# Reading a minibinder interface through its mutations

The target, viral A-type inclusion protein from Chitinophagaceae (possibly one domain of it): MTKVLTLIVLLAVLTSCNNSATPVEHTKENNASIPRTLSDTLYREVMKGHDVGMAKIGELMRYQQLLRQKADSIGQTKTGDARKSVLDSVLEDLTQAEALMNQWMQEFEPDHAGSTEEEKTSFYLSEKEKIDTVNARILRSIEKAKGIAE

The starting design, a 69-residue minibinder: EERERLRRRFEMFKAFFQQMQQYRAMYNALEAAIGGGDPPRRAELARQFEQFLDRFLRFFEEFFAEEEE

Here is the predicted structure of the unmutated complex.
């Protein structure tokens, strides 16, 4: 039962990844006759910011598991209480950084950016600021984990 | 269009992230239900979650490696 359930979940994920292979023929078409607007540039910067954060999510989750295992192995000795407290604190930072990325993805609505260049620019500037803040939290939490992991 | 490609990429990442969160929630619920009274069962559950996480991470590593080119 468990092995069959695990296989089905993994197969669905792998199938989705395999089906996401996109034709990239049109990337060679550089339309130099139409200048890129500021809002288009900002949209690309927002999406790049999201990609940067997603590239680190795996590492963040690895540290969550590692630090959780370390905290569990220490138990409740007097000597281990201080180290377990530090581990738990960094675990919370990692978990909150992950949650911020999830929340940003759920709330990001490019269809609501507006219709004028000014409206779209304002929307994407705001979203860029949000994703940069999320990424800073992700990076800081990973750096803390590296500093206490062995 | 580039804009459409970036939007599909975002939606793909969002979907995979949501699937990972659902699996983690299931893992946490099973772990809590087992508690500390069944160490072999907890160890097996942890191993299964580790295997899922490894495959999830390999997907992201391969995806971003292709995007750098």
């Amino acid at each position: 039962m468990t092995k069959v359930l695990t296989l089905i979940v993994l197969l669905a994920v792998l199938t989705s990844c395999n089906n996401s292979a996109t034709p990239v023929e049109h990337t060679k078409e550089n339309n130099a006759s139409i200048p890129r607007t500021l809002s288009d540039t900002l949209y690309r910067e927002v999406m790049k910011g999201h990609d940067v954060g997603m590239a680190k999510i795996g590492e963040l989750m690895r540290y969550q598991q590692l630090l959780r295992q370390k905290a569990d192995s220490i138990g409740q000795t007097k000597t281990g209480d201080a180290r377990k407290s530090v581990l738990d604190s960094v675990l919370e930072d990692l978990t909150q950084a992950e949650a911020l990325m999830n929340q940003w993805m759920q709330e990001f609505e490019p269809d609501h950016a507006g219709s004028t260049e000014e409206e779209k620019t304002s929307f994407y500037l705001s979203e860029k600021e949000k994703i940069d803040t999320v990424n800073a939290r992700i990076l800081r939490s990973i750096e803390k984990a590296k500093g206490i992991a062995e | 269009e580039e804009r459409e490609r970036l939007r599909r990429r975002f939606e793909m990442f969002k979907a995979f992230f949501q699937q990972m969160q659902q699996y983690r929630a299931m893992y946490n619920a099973l772990e809590a239900a087992i508690g500390g009274g069944d160490p072999p069962r907890r160890a097996e559950l942890a191993r299964q979650f580790e295997q899922f996480l490894d495959r999830f991470l390999r997907f992201f590593e391969e995806f971003f490696a292709e995007e750098e080119e």

The binder lays two helices against a largely helical site. Helix 1 covers a hydrophobic patch that includes target Met47, Met54, Trp104, Met105 and Phe108, with salt bridges around its edge. Helix 2 lies beside it, reaching from target Asp51 to Arg62.

All complexes here are computer models, so both structures and binding outcomes are predictions, not measurements. Each variant is made from the reference, the best design so far, and compared with it. Mutations always refer to the binder.

## R7W/R8H/Q21W/L53M

Problem: What comes of adding aromatic rings to helix 1 and a methionine to helix 2?

Solution: The mutations are predicted to be tolerated, and the reference stays. Trp7 gives up a salt bridge to target Asp111 but packs on Met47, Phe108 and Pro110. Trp21 settles against target Glu98, Ala99 and Asn102, while Met53 loosens contact with Met61 and His8 only grazes the target. Gains and losses may cancel.

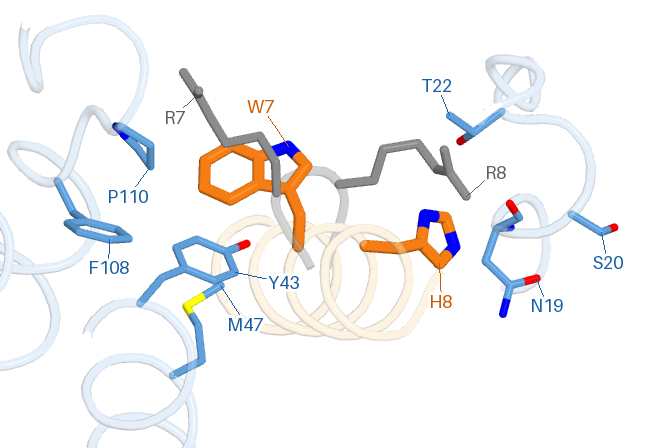
R7W and R8H near target Asn19, Ser20, Met47, Phe108 and Pro110, with old side chains gray, new ones orange and target residues blue. These views use one predicted model apiece and draw its polar contacts as dashes; the text counts only contacts that most of the models share.

## R3N/R9F/K14L/F16M

Problem: How does helix 1 fare with less positive charge and a methionine at 16?

Solution: The variant ranks far lower, and its placement on the target is uncertain. It removes the salt bridges from Arg3 to target Asp40 and Arg9 to Asp51, plus Lys14's hydrogen bond to the Met105 backbone. Phe16 had no stable contact. The combined polar losses are a plausible cause.

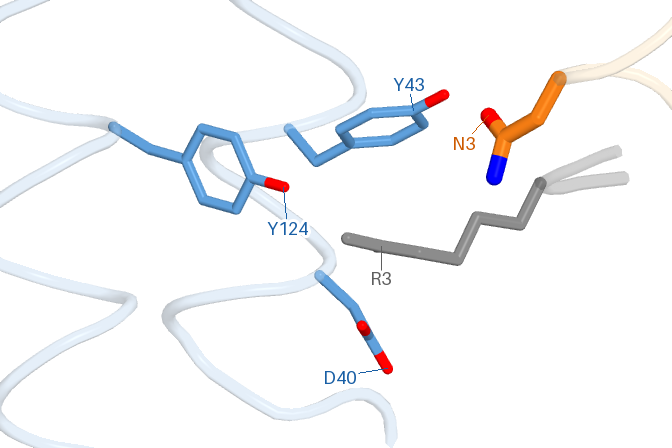
R3N, laid onto the earlier pose, with target Asp40, Tyr43 and Tyr124.

## K14F/F64M

Problem: What happens when helix 1 gains a phenylalanine and helix 2 loses one?

Solution: Predicted binding is about unchanged, so neither mutation is kept. Phe14 packs on target Met105 and Gln106 in place of lysine's hydrogen bond, while Met64 abandons Asp51, Met54 and Ala55. In the shifted pose, binder Gln21 gains a hydrogen bond to target Asn102 and Arg7 loses its contacts.

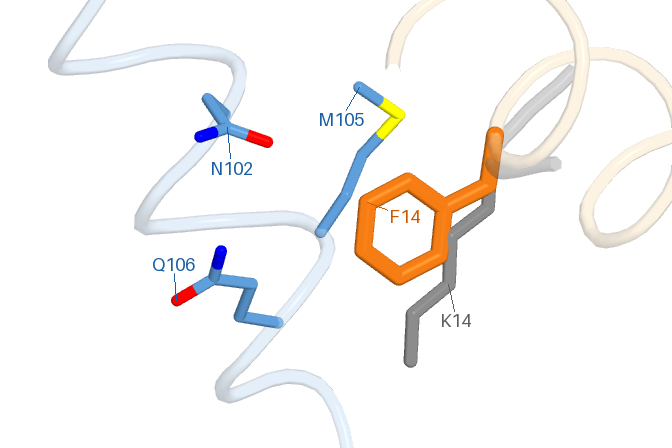
K14F with target Asn102, Met105 and Gln106.

## F10W/F13W

Problem: How do larger rings suit this stretch of helix 1?

Solution: The pair is predicted to be very damaging. Trp10 keeps phenylalanine's partners, target Met47, His50, Trp104, Met105 and Phe108, and adds Pro110. Trp13 adds a hydrogen bond to target Asp51. However, the binder moves, costing contacts at Arg7, Lys14 and Leu57. The extra bulk may disturb the overall fit.

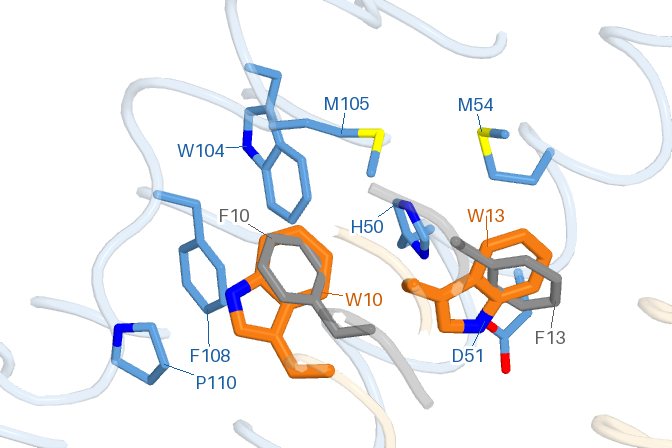
F10W and F13W with target His50, Asp51, Met54, Trp104, Met105 and Phe108.

## F16W/F17D

Problem: What follows when adjacent helix 1 phenylalanines become tryptophan and aspartate?

Solution: This variant is predicted to bind worse. Phe17 packed on target Met54, Ile57, Glu98, Asn102 and Met105. Asp17 retains only Met105 and puts negative charge beside Glu98. Position 16 has no stable contact either way, making the aspartate the likelier culprit.

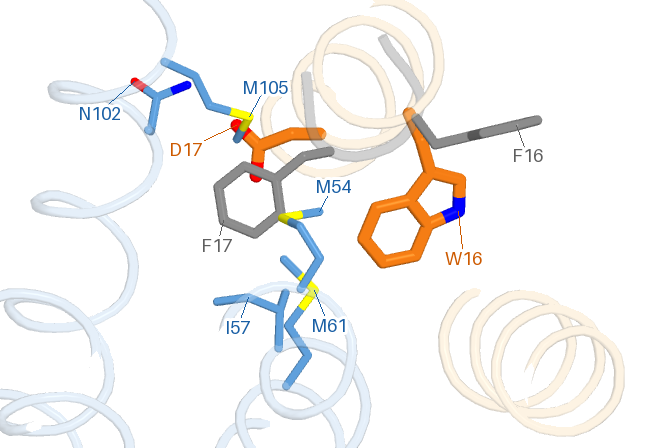
F17D and F16W, with the old binder laid onto the new pose, near target Met54, Ile57, Met61 and Met105.

## F13M/Q48A/L57I/F64L

Problem: How do aliphatic replacements across both helices affect the ranking?

Solution: The variant ranks higher and becomes the reference, carrying all its mutations forward. Met13 preserves packing on target His50 and Met54, Ile57 adds Gly58 to its Arg62 contact, and Leu64 keeps only Ala55. Ala48 makes no lasting contact, but binder Phe49 now reaches target Gln65. Slimmer side chains may seat the helices better, though no mutation can be credited alone.

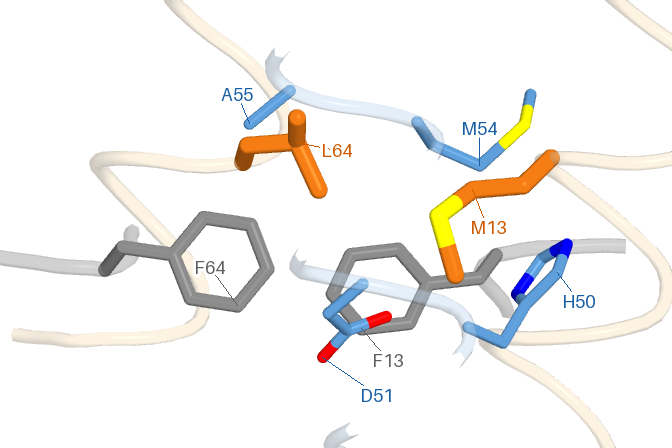
F13M and F64L with target His50, Asp51, Met54 and Ala55.

## L6G/R7H/R8E/F10W

Problem: What is the effect of reworking the early turns of helix 1?

Solution: Binding is predicted to weaken. Gly6 loses leucine's packing on target Tyr43 and Arg44, His7 loses the Asp111 salt bridge, and binder Glu2 releases target Arg36 and Arg44. Trp10 keeps the usual partners, and Glu8 has none. Glycine may also loosen the helix.

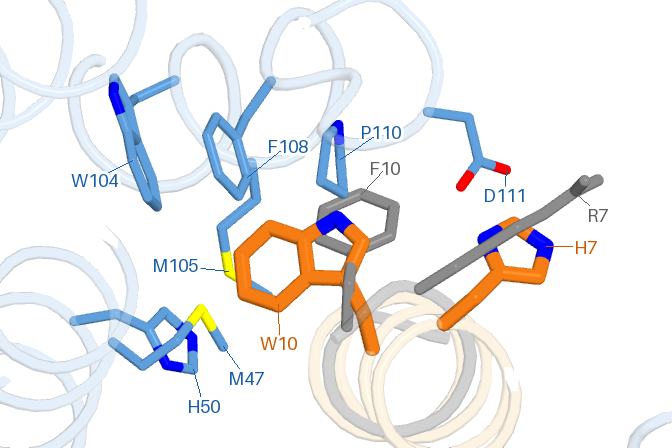
F10W and R7H, with the old binder laid onto the new pose, near target Met47, Trp104, Phe108 and Asp111.

## E2Q/R8Q/F10W/D54E

Problem: What if tryptophan at 10 comes with glutamines in helix 1 and a longer acid in helix 2?

Solution: The result ranks far lower. Neutral Gln2 loses the salt bridges to target Arg36 and Arg44, and Glu54 loses the one to Arg62. Gln8 stays unengaged. Trp10 adds a hydrogen bond to the target Phe108 backbone, which apparently cannot compensate.

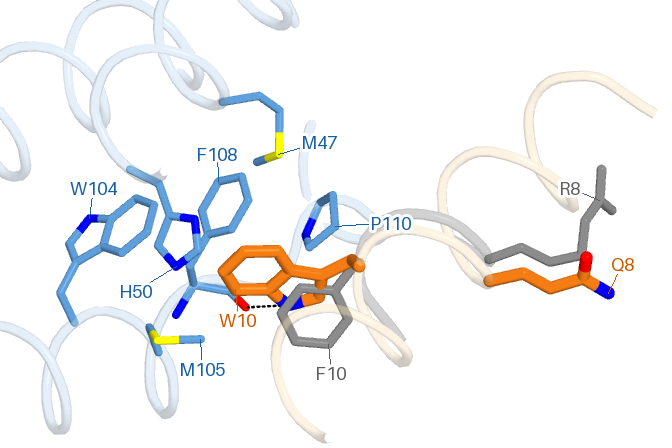
F10W and R8Q, with the old binder laid onto the new pose, near target Met47, His50, Trp104 and Phe108.

## E1S/M13H

Problem: How does the design respond to serine at its tip and histidine within helix 1?

Solution: The pair is predicted to be advantageous and enters the reference. His13 trades packing on target His50 and Met54 for a hydrogen bond to Asp51, while Ser1 makes no stable contact. In the new pose, binder Gln21 hydrogen-bonds to target Glu98, and binder Tyr23 and Met26 reach target Leu11. A compact polar ring may suit the acidic edge of the patch.

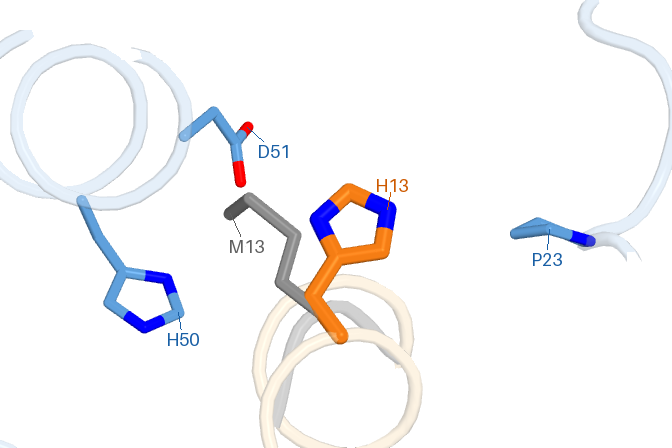
M13H, with the old binder laid onto the new pose, near target His50 and Asp51.

## R9N/F17A/Y23W/I57R

Problem: What happens when positions 9 and 17 shrink while 23 and 57 grow?

Solution: Predicted binding is much worse. Ala17 keeps only target Asn102 from phenylalanine's broad footprint, and Asn9 reduces the Asp51 salt bridge to a hydrogen bond. Trp23 loses tyrosine's contacts with target Leu11, Leu14 and Thr15, and Arg57 leaves Gly58. The damage is probably shared.

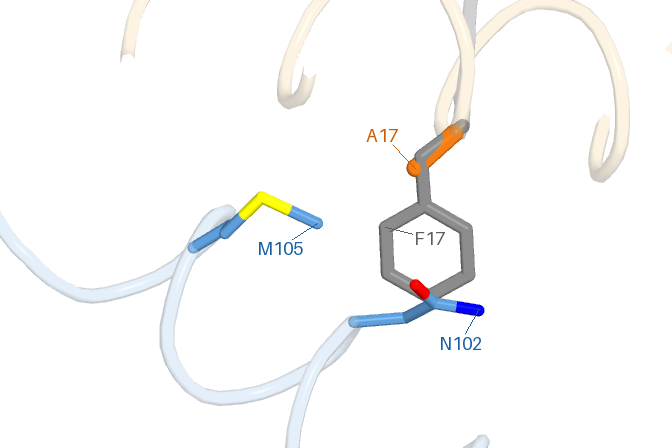
F17A, with the old binder laid onto the new pose, near target Asn102 and Met105.

## F17M/I57V

Problem: What does exchanging one hydrophobic residue for another in each helix do?

Solution: The variant ranks lower. Met17 keeps most of phenylalanine's partners except target Met61, and Val57 still meets Gly58. The pose shifts, though, breaking the hydrogen bonds from binder His13 and Gln21. A rigid ring at 17 may position the helix better than a flexible chain.

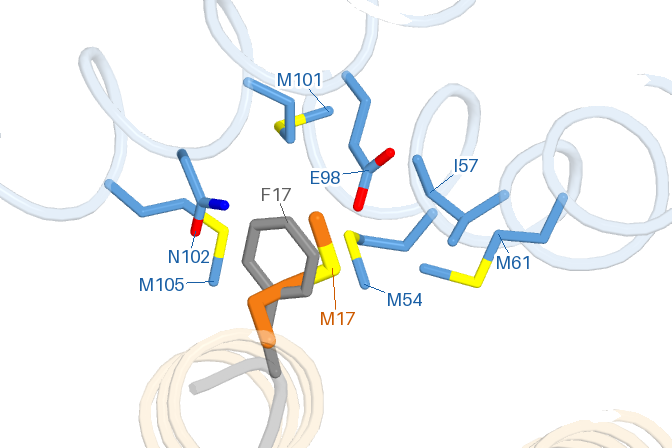
F17M with target Met54, Ile57, Met61, Glu98, Asn102 and Met105.

## F52E/I57V

Problem: How does the same valine fare alongside a new acid in helix 2?

Solution: This combination is predicted to bind far worse. Phe52 packed on target Thr15 and Asn18, whereas Glu52 hydrogen-bonds to Thr6. Val57 holds Gly58, but binder Tyr23 and Met26 lose target Leu11. Replacing the ring with a charge may disrupt this flank.

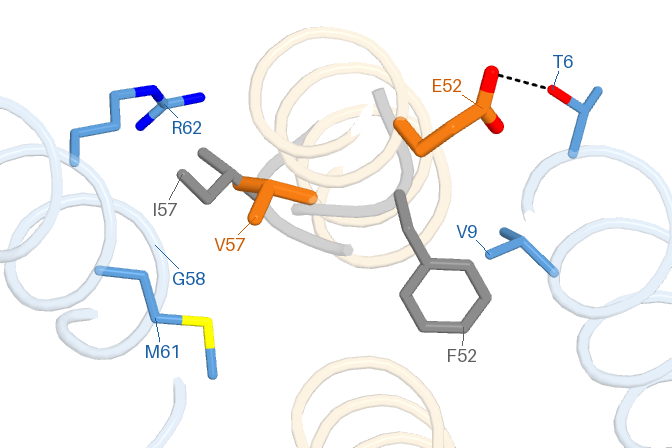
F52E and I57V, with the old binder laid onto the new pose, near target Thr6, Val9, Gly58 and Arg62.

## D38E/R58S

Problem: What results from lengthening a loop acid and removing a helix 2 arginine?

Solution: The variant ranks far lower. Neither position has a stable target contact before or after, so direct contacts offer no explanation. The pose does shift, with packing lost on target Leu11 and Thr15.

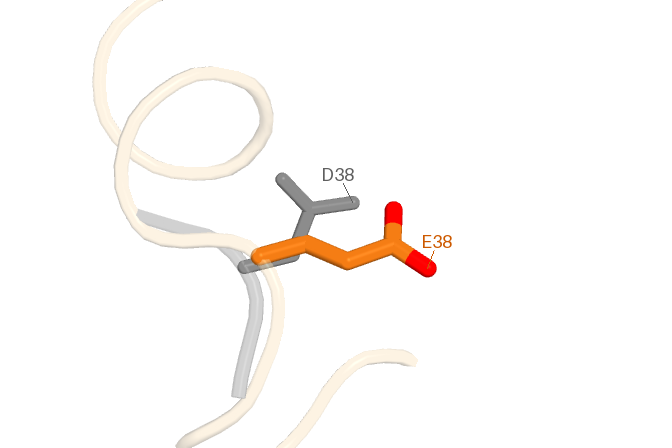
D38E, with the old binder laid onto the new pose and no target residue close enough to draw.

## F63H/E66Y

Problem: How does the end of helix 2 take histidine and tyrosine?

Solution: These mutations are predicted to be highly damaging. His63 loses phenylalanine's packing on target His26 and Asp51, and Tyr66 makes no stable contact where glutamate brushed His26. Distant contacts with target Leu11, Thr15 and Gln65 also go, suggesting that this end helps set the pose.

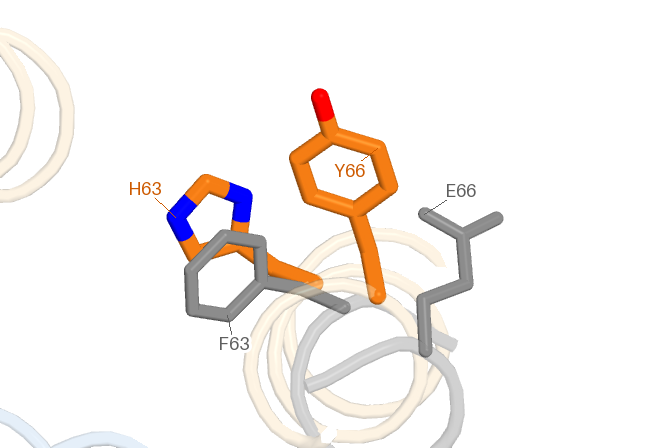
F63H and E66Y, with the old binder laid onto the new pose and no target residue close enough to draw.

## M26S/F56Q

Problem: What if a hydrophobic residue in each helix turns polar?

Solution: The variant is predicted to bind better and takes over as the reference. Ser26 gives up target Leu11, and Gln56 leaves Gly58, only skimming Asn18. Meanwhile, binder His13 gains packing on target Met54, and binder Met20 on target Ile57. Helix 1 may settle better, but the mutated residues' own contacts do not explain the gain.

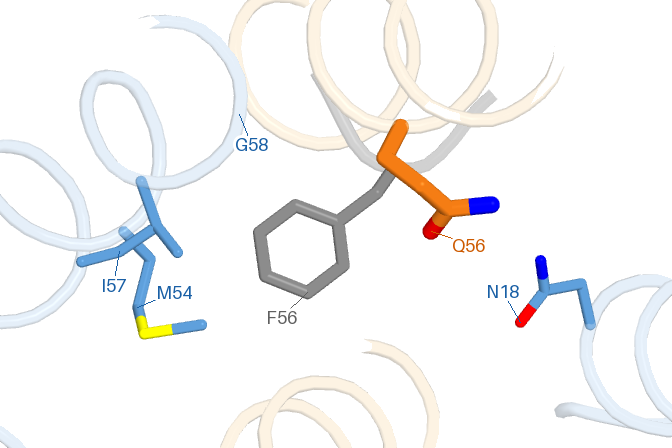
F56Q with target Asn18, Met54, Ile57 and Gly58.

## R3K/A48S

Problem: What do conservative swaps in both helices change?

Solution: The ranking holds level, and the reference remains. Lys3 keeps packing on target Tyr43 and exchanges a Tyr124 hydrogen bond for an Asp40 salt bridge, but approaches positively charged Lys120. Ser48, like alanine, has no stable partner.

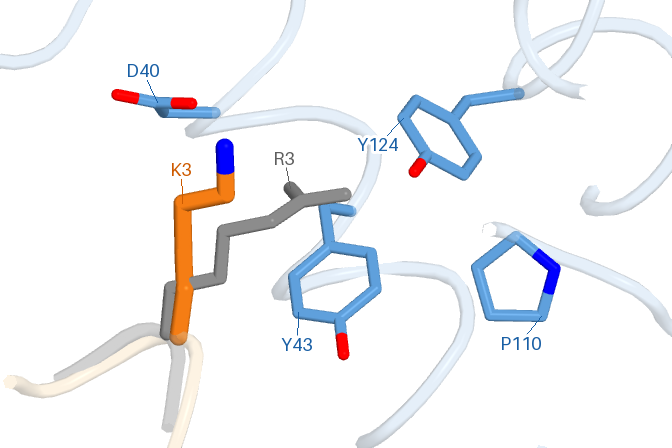
R3K with target Asp40, Tyr43, Pro110 and Tyr124.

## R3I/R24Q/E50G/E61K

Problem: What follows from removing or reversing charges on both helices?

Solution: The set is predicted to be tolerated but is not adopted. Ile3 still packs on target Tyr43, suggesting that charge is optional here. Gln24 loses the salt bridge to target Glu98, yet keeps its Gln64 hydrogen bond and packs on Met61. Gly50 forfeits a salt bridge to target Arg62, and Lys61 loses a faint Ala55 contact.

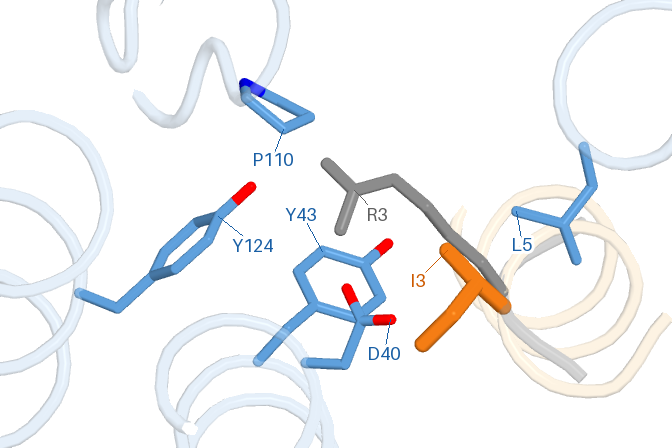
R3I with target Asp40, Tyr43, Pro110 and Tyr124.

## Q18M/L45Q

Problem: What happens when helix 1 loses a glutamine and helix 2 gains one?

Solution: The variant ranks lower. Gln18 only grazed target Gln106, and Met18, Leu45 and Gln45 have no stable target contacts. The pose moves, but the contacts leave the decline unexplained.

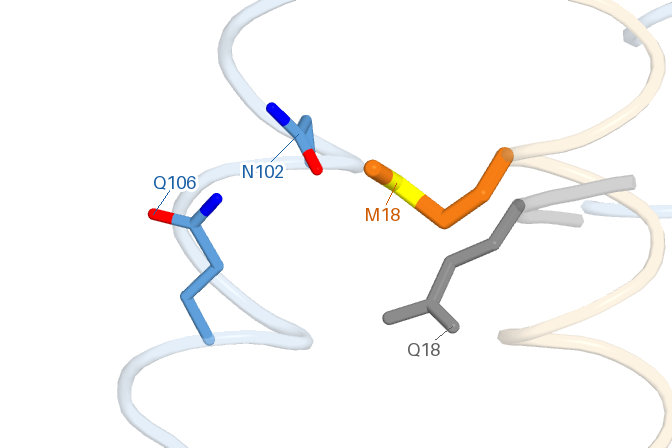
Q18M with target Asn102 and Gln106.

## F10I/L30M

Problem: How does helix 1 fare with a branched chain at 10 and an unbranched one at 30?

Solution: It is predicted to bind worse, leaving the reference in place. Ile10 retains target Met47, Trp104 and Phe108 but misses His50 and Met105, and Met30 loses target Leu7. Binder His13 switches its hydrogen bond from Asp51 to His50. Isoleucine may underfill the pocket.

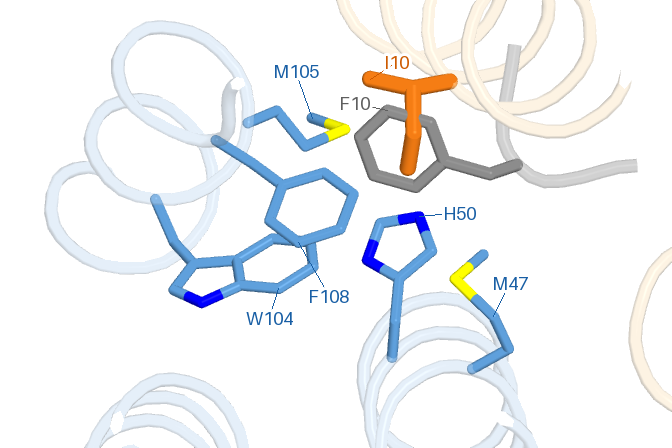
F10I with target Met47, His50, Trp104, Met105 and Phe108.

## What this target favors

The best design comes from the M26S/F56Q variant and carries E1S/F13H/M26S/Q48A/F56Q/L57I/F64L overall. It ranks far higher than the start, with a confidently predicted interface.

Its sequence: SERERLRRRFEMHKAFFQQMQQYRASYNALEAAIGGGDPPRRAELARAFEQFLDRQIRFFEEFLAEEEE

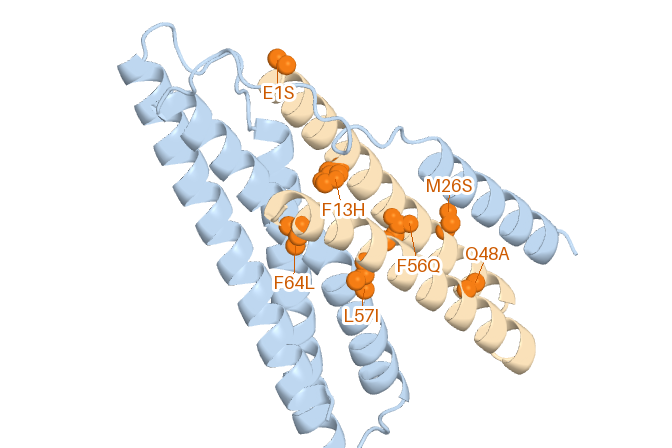
The whole final complex, with the target pale blue, the binder pale orange and side chains that differ from the start as orange spheres.

The predictions favor phenylalanine at binder positions 10 and 17, the first against target Met47, Trp104 and Phe108, the second against Met54, Ile57 and Met105. Every variant replacing either ranks lower, although always with other mutations present. Between them, His13 offers a compact ring that hydrogen-bonds to target Asp51.

Hydrophobic support comes from binder Leu6, Met20, Tyr23 and Leu30 in helix 1, and Leu53, Ile57, Phe60 and Leu64 in helix 2. Around the rim, the models favor complementary charges: binder Glu2 with target Arg36 and Arg44, Arg9 with Asp51, and Asp54 with Arg62. Positions 3 and 24 appear more forgiving.

The predictions argue against resizing Phe10, placing an acid at 17 beside target Glu98, and making Phe52 or Phe63 polar. They also advise caution away from the interface, since mutations there can accompany a shifted pose and weaker predicted binding.